# Designing a minibinder against a DUF192 domain

The binder covers a surface of loops and a short helix on a DUF192 domain-containing protein from Alphaproteobacteria, where aromatic side chains lie among charged ones. The binder has 64 residues, arranged as an extended N-terminal tail and two helices. Every structure and binding outcome here is computed, not measured.

Target sequence: MKYQNRKLKFKFFLVFLGIFIYYGSFTSFASSLNKNQITIITVDGHLEHLNVEYARSEEEKSIGLMFREELDDDEGMLFIWDTDSLRQFWMKNTLINLDILFINSEYQVVHIEESAQKGSTSLISSKFPAKFVLEIKAGQSRLRNISPGAILSVKNL

Starting binder: GGEPPGKVLTPEEKIREQELRIELAKLIKQLTEMEKSGKATQEEVEEVERQYKELMKQYVEVHK

All replacements are made in the binder. Each design is built from, and compared with, the working design, meaning the best so far.

1. Could P4R, in the tail, weaken the interaction with the target? Prediction: Unlikely; it should strengthen it greatly. Like proline, arginine rests against target Q88, F89, W90 and L123, but it adds a backbone-to-backbone hydrogen bond with Q88 and a hydrogen bond to the backbone of target T121. Proline has no backbone NH or polar side chain to offer, which may explain the gain. P4R enters the working design.

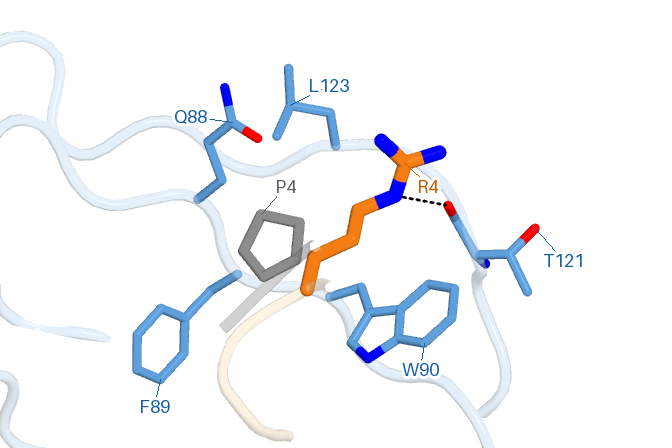
P4R beside target Q88, F89, W90, T121 and L123, with the old side chain gray, the new one orange and target residues blue. In every panel, a dashed line is a polar contact in that particular model; the text counts only contacts that most of the models share.

2. What does I28Q, in the first helix, mean for target engagement? Prediction: Probably weaker engagement. Glutamine still meets target F67 and R68 and adds a hydrogen bond to R68, but the binder shifts, and its V45 and E49 lose touch with target A30. A hydrophobic side chain seems to seat the helix better, so I28 stays.

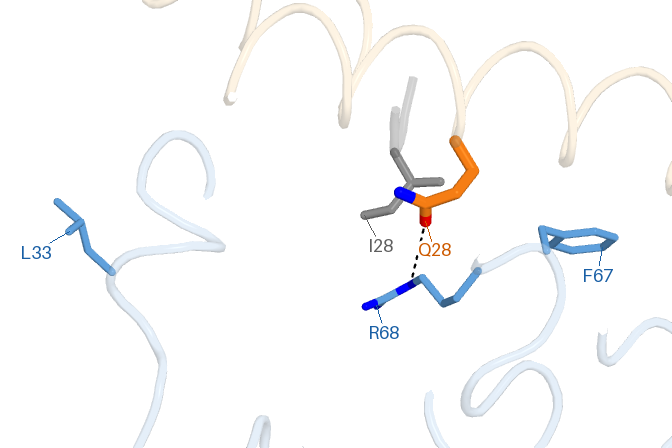
I28Q with target L33, F67 and R68.

3. Should I expect A25I with K26A, both in the first helix, to boost binding? Prediction: No, expect a steep decline. Isoleucine touches target F67 just as alanine does, and position 26 has no lasting contact either way. Binder Y59 gains contacts, while V45, E49 and V60 lose some. Extra bulk against F67 may be responsible, though the pair cannot be separated. Neither is kept.

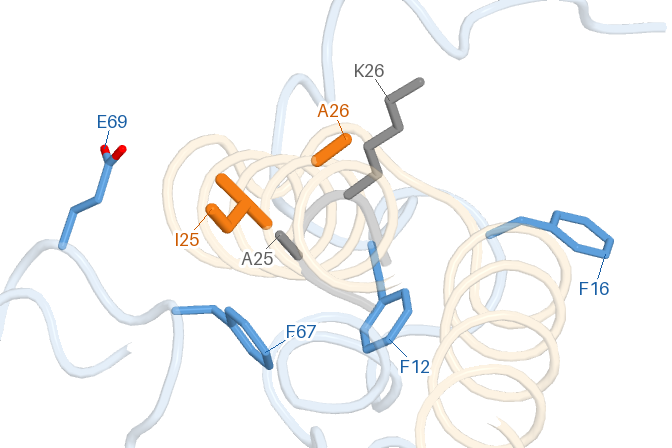
A25I and K26A with target F12, F16, F67 and E69.

4. Is the interaction likely to be reinforced by A25E? Prediction: No, likely badly undermined. Glutamate keeps the contact with target F67 but brings a negative charge near target E69, and binder E49 loses a hydrogen bond to target S32. Both size and repulsion could contribute. Alanine stays.

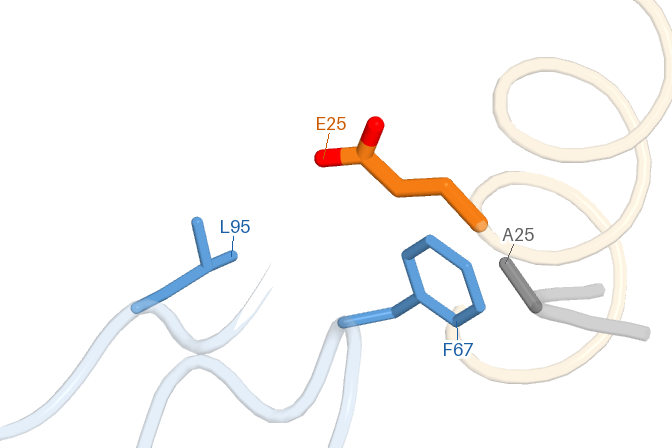
A25E with target F67 and L95.

5. Relative to the working design, would E47A with K64R raise or lower binding? Prediction: Neither; binding likely stays about the same. Position 47, in the second helix, makes no steady contact before or after. At the C-terminus, arginine preserves lysine's salt bridge with target E58, so either positive side chain appears to serve. The pair is not adopted.

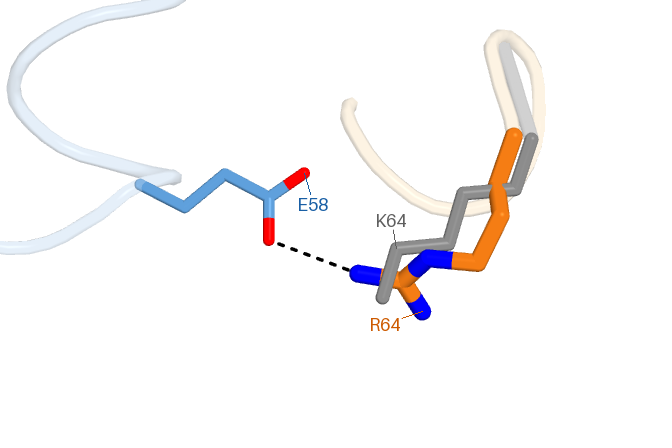
K64R with target E58.

6. Hypothetically, would G1A with R21D make this binder worse or better? Prediction: Much better. At the tail's tip, alanine retains glycine's backbone hydrogen bonds to target L65, T94 and E135 and adds contact with target M91. In the first helix, R21 leans on target F67 and N93; aspartate keeps F67, hydrogen-bonds to N93 and forms a salt bridge with target K92. Binder Y59 also gains a hydrogen bond to K92. Snugger packing and better charge matching are both plausible causes, and both replacements join the working design.

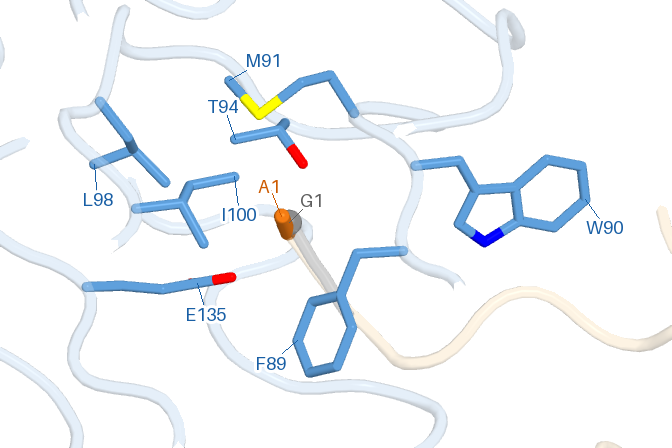
G1A with target F89, W90, M91, T94, L98, I100 and E135.

7. Could Y52F, in the second helix, weaken the interaction? Prediction: Yes, it likely weakens it. Tyrosine only grazes target S32 and I63, and phenylalanine grazes just I63. Binder E49 loses its hydrogen bonds to target S31, and I28 loses target R68. The hydroxyl may help indirectly, but its own contacts do not explain the drop. Y52 stays.

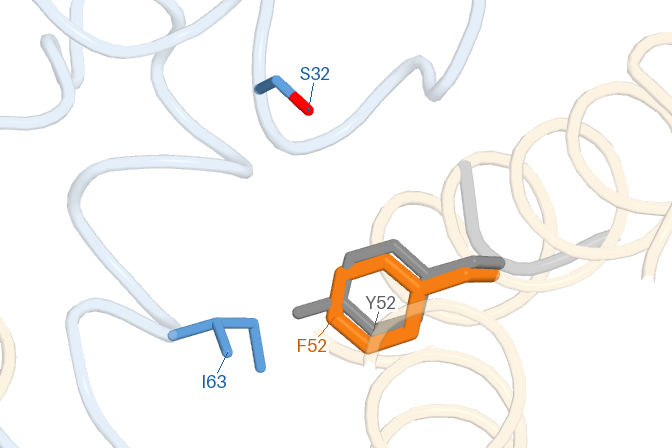
Y52F with target S32 and I63.

8. How would Y59E, late in the second helix, affect engagement? Prediction: Probably far weaker engagement. Tyrosine lies against target I63 and hydrogen-bonds to target K92. Glutamate makes a salt bridge with K92 but gives up I63, and binder contacts with target A30 and S31 fall away. The charge pair apparently cannot make up for the ring's packing, so Y59 remains.

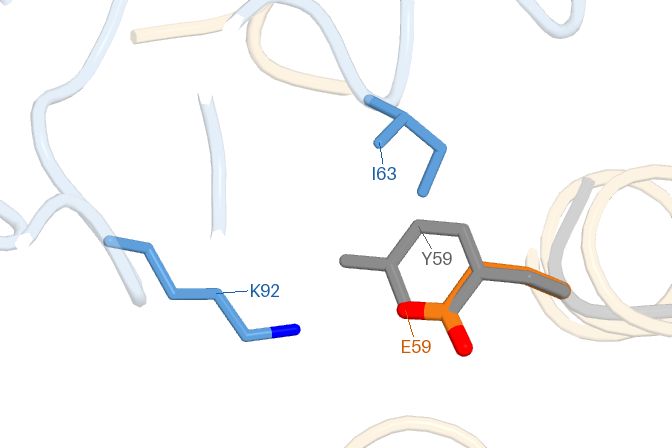
Y59E with target I63 and K92, the old binder laid onto the new pose.

9. Should I expect K29T with L31M, in the first helix, to boost binding? Prediction: No, expect a large decline. Threonine loses lysine's salt bridge with target E69. Methionine reaches target F29, where leucine only brushes target A30 and L33, yet binder D21, I28 and V45 each lose a contact. The missing salt bridge is a reasonable suspect, but is not tested alone. Both replacements are dropped.

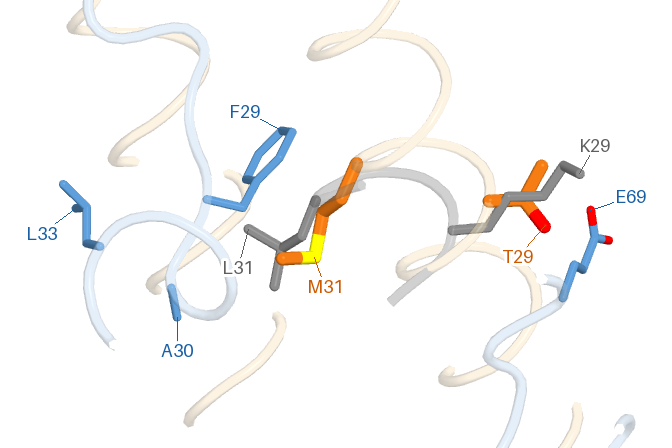
L31M and K29T with target F29, A30, L33 and E69.

10. Is the interaction likely to be reinforced by R4Q? Prediction: No, likely left as is. Glutamine keeps the hydrogen bonds to the backbones of target Q88 and T121 and still touches F89 and W90, though it no longer packs against Q88 or L123. This suggests that hydrogen bonding matters more here than positive charge. R4 is retained.

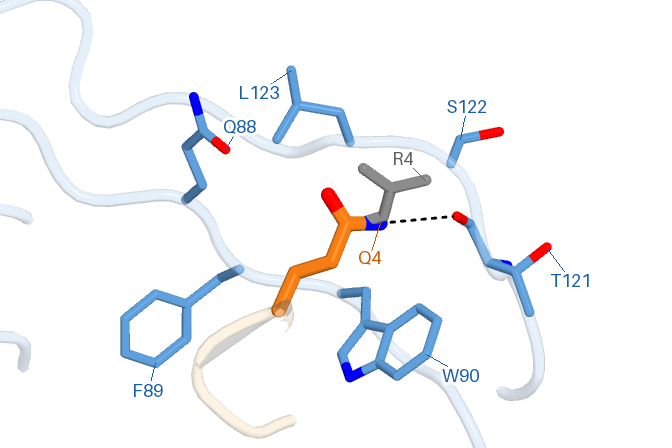
R4Q with target Q88, F89, W90, T121, S122 and L123.

11. Would E3M with R4V, both in the tail, be expected to raise or lower binding? Prediction: Lower it sharply, most likely. Methionine keeps the backbone bond with target K61 and the contact with W81, but trades packing on F89 for K61. Valine preserves arginine's packing and its backbone bond with target Q88, but cannot hydrogen-bond to target T121. That loss may matter, although E3M could share the blame. Neither is carried forward.

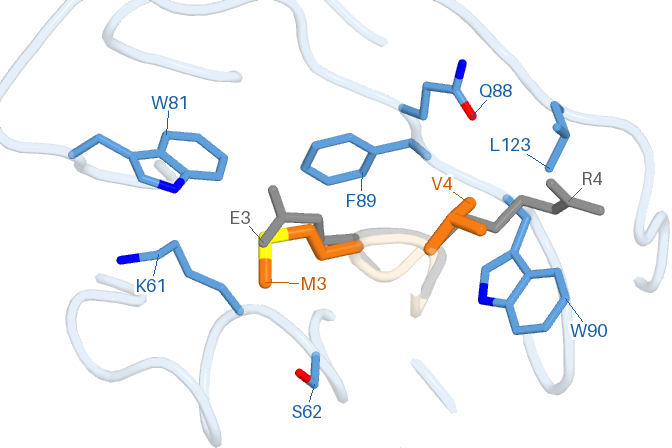
R4V and E3M with target K61, S62, W81, Q88, F89, W90 and L123.

12. Would E3L make the binder worse or better? Prediction: Neither better nor worse. Leucine holds the backbone bond with target K61 and the contacts with W81 and F89, adding packing against K61 and a backbone hydrogen bond to target W90. The negative charge seems dispensable, and the extra contacts bring no clear gain. E3 stays.

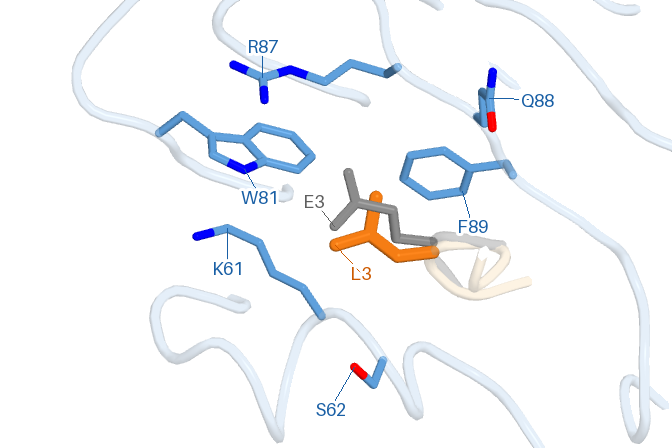
E3L with target K61, S62, W81, R87, Q88 and F89.

13. Could A1W weaken the interaction? Prediction: Yes, it likely weakens it severely. Tryptophan lies against target M66 and W90, giving up alanine's contact with M91 and its backbone bonds to L65, T94 and E135. The binder shifts, and its G2, E3 and R4 lose contacts too. The ring is probably too large for the site holding the tail's tip. A1 remains.

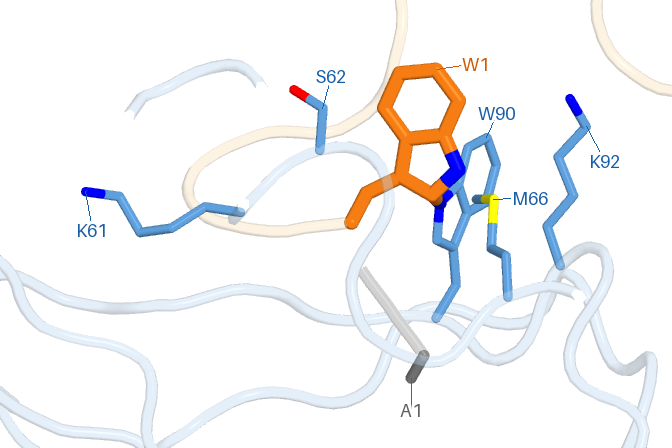
A1W with target K61, S62, M66, W90 and K92, the old binder laid onto the new pose.

14. What do K36M and K53F, one in each helix, mean for engagement? Prediction: Probably much weaker engagement. Methionine forfeits the salt bridge with target E70, and phenylalanine loses lysine's faint contact with target S31 and S32. Binder V45 also lets go of target F29 and A30, and I28 of R68. Hydrophobic side chains seem ill suited to these polar partners, though either replacement could be responsible. Both lysines stay.

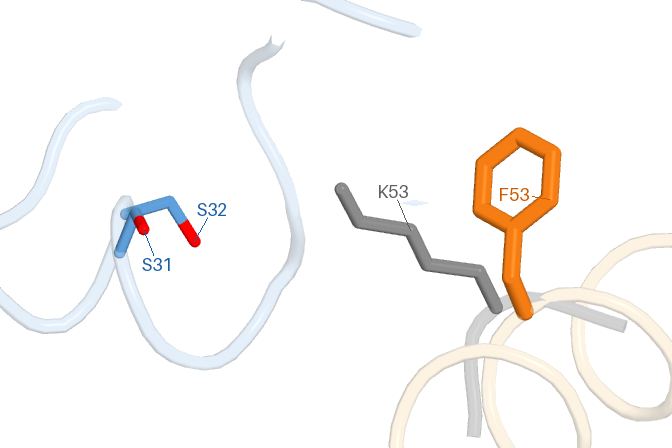
K53F with target S31 and S32.

15. Should I expect L24V, in the first helix, to boost binding? Prediction: No, expect a major decline. Valine still touches target F67, but binder I28 loses target R68. Being shorter and less favorable in helices than leucine, valine may support this patch poorly. L24 is kept.

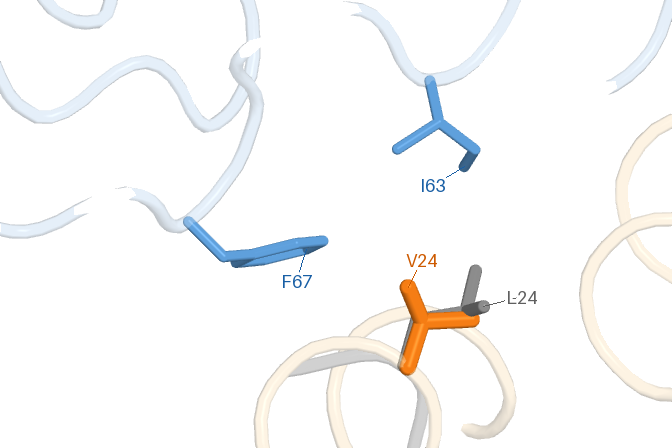
L24V with target I63 and F67.

16. Is the interaction likely to be reinforced by A1M with Y59R? Prediction: No, likely heavily undermined. Methionine keeps alanine's bonds and extends its packing to target F89, W90, I100 and E135. Arginine retains target I63 and hydrogen-bonds to target S62, but replaces tyrosine's bond to target K92 with a nearby like charge. Binder D21 loses its K92 salt bridge, and R4 its bond to target T121. Repulsion or crowding at the tip could each contribute. Both replacements are discarded.

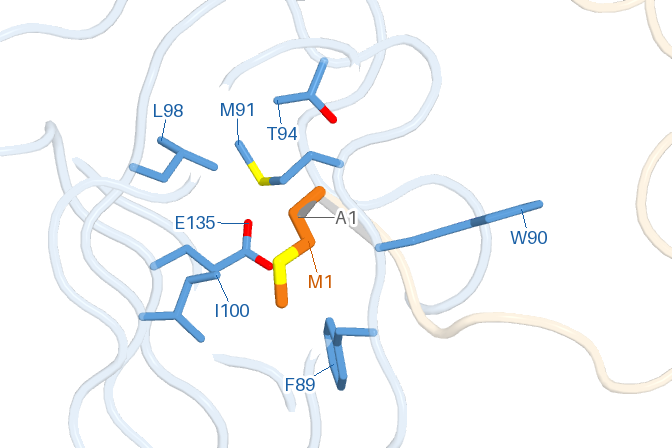
A1M with target F89, W90, M91, T94, L98, I100 and E135.

17. Relative to the working design, would A25T raise or lower binding? Prediction: Lower it greatly, most likely. Threonine still meets target F67, but the binder moves: D21 loses target F67, I28 loses target R68 and V45 loses target F29. Even a modest increase in size seems hard to accommodate. Alanine is retained.

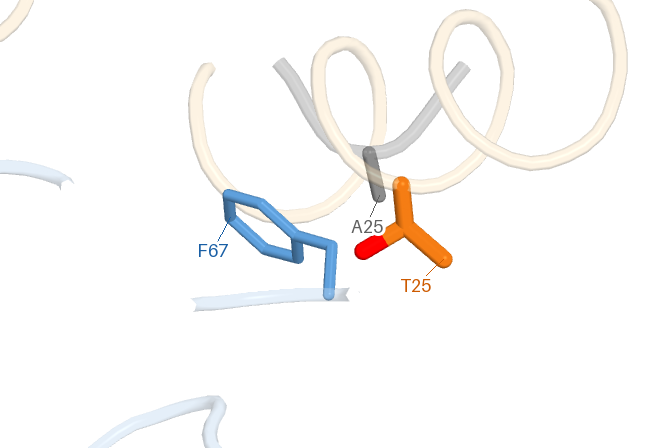
A25T with target F67.

18. Hypothetically, would A25L make this binder worse or better? Prediction: Much worse. Leucine touches target F67, but the binder again shifts, breaking contacts from its R4, D21 and I28 to target T121, F67 and R68, respectively. Leucine is hydrophobic and suits helices, so size is the likeliest problem shared by every replacement tried here. A25 stays.

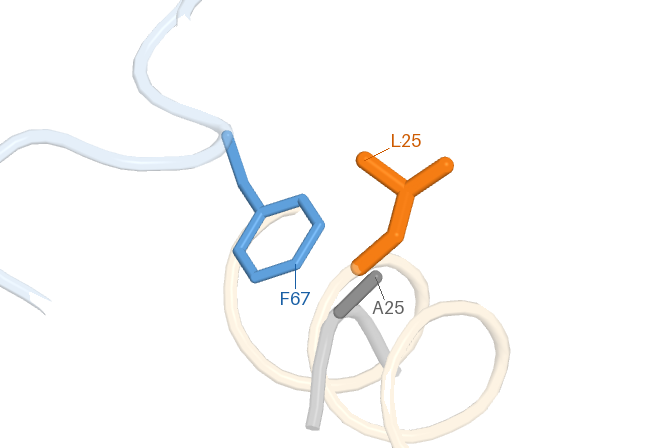
A25L with target F67.

The best design overall is design 6, which carries G1A, P4R and R21D. It is predicted to bind far better than the starting binder, and its modelled interface is a confident one.

Final binder: AGERPGKVLTPEEKIREQELDIELAKLIKQLTEMEKSGKATQEEVEEVERQYKELMKQYVEVHK

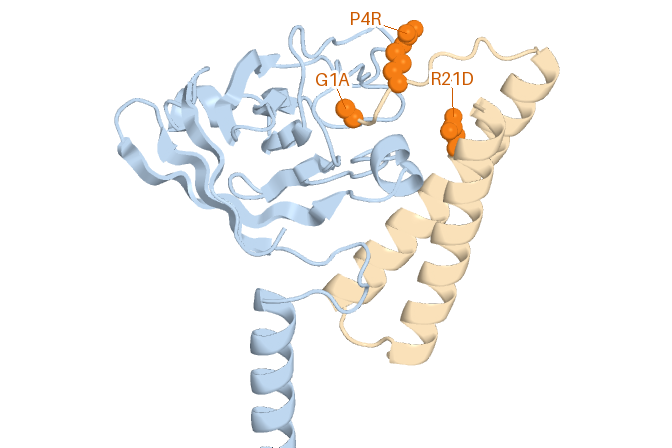
The final complex, with the target pale blue, the binder pale orange and side chains that differ from the start as orange spheres.

So what does this target want? The predictions favor a tail anchored by backbone hydrogen bonds to target K61, L65, Q88, W90, T94 and E135. Binder position 1 does well with a small side chain, position 3 accepts glutamate or leucine, and position 4 favors a long hydrogen-bond donor, arginine or glutamine, that reaches target T121.

On the first helix, they favor L24, a small A25 and a hydrophobic I28 around target F67. The best design also matches charges, with E17 and D21 facing target K92, and K29 and K36 facing target E69 and E70. On the second helix, it keeps Y52, holds V45 and E49 against target residues 29 to 32, and uses Y59 to span target I63 and K92. Either lysine or arginine at position 64 can meet target E58.

The predictions argue against tryptophan at position 1, anything larger than alanine at 25, valine at 24 and a charged side chain at 59. Above all, they discourage gaining one local contact at the cost of the binder's fit elsewhere.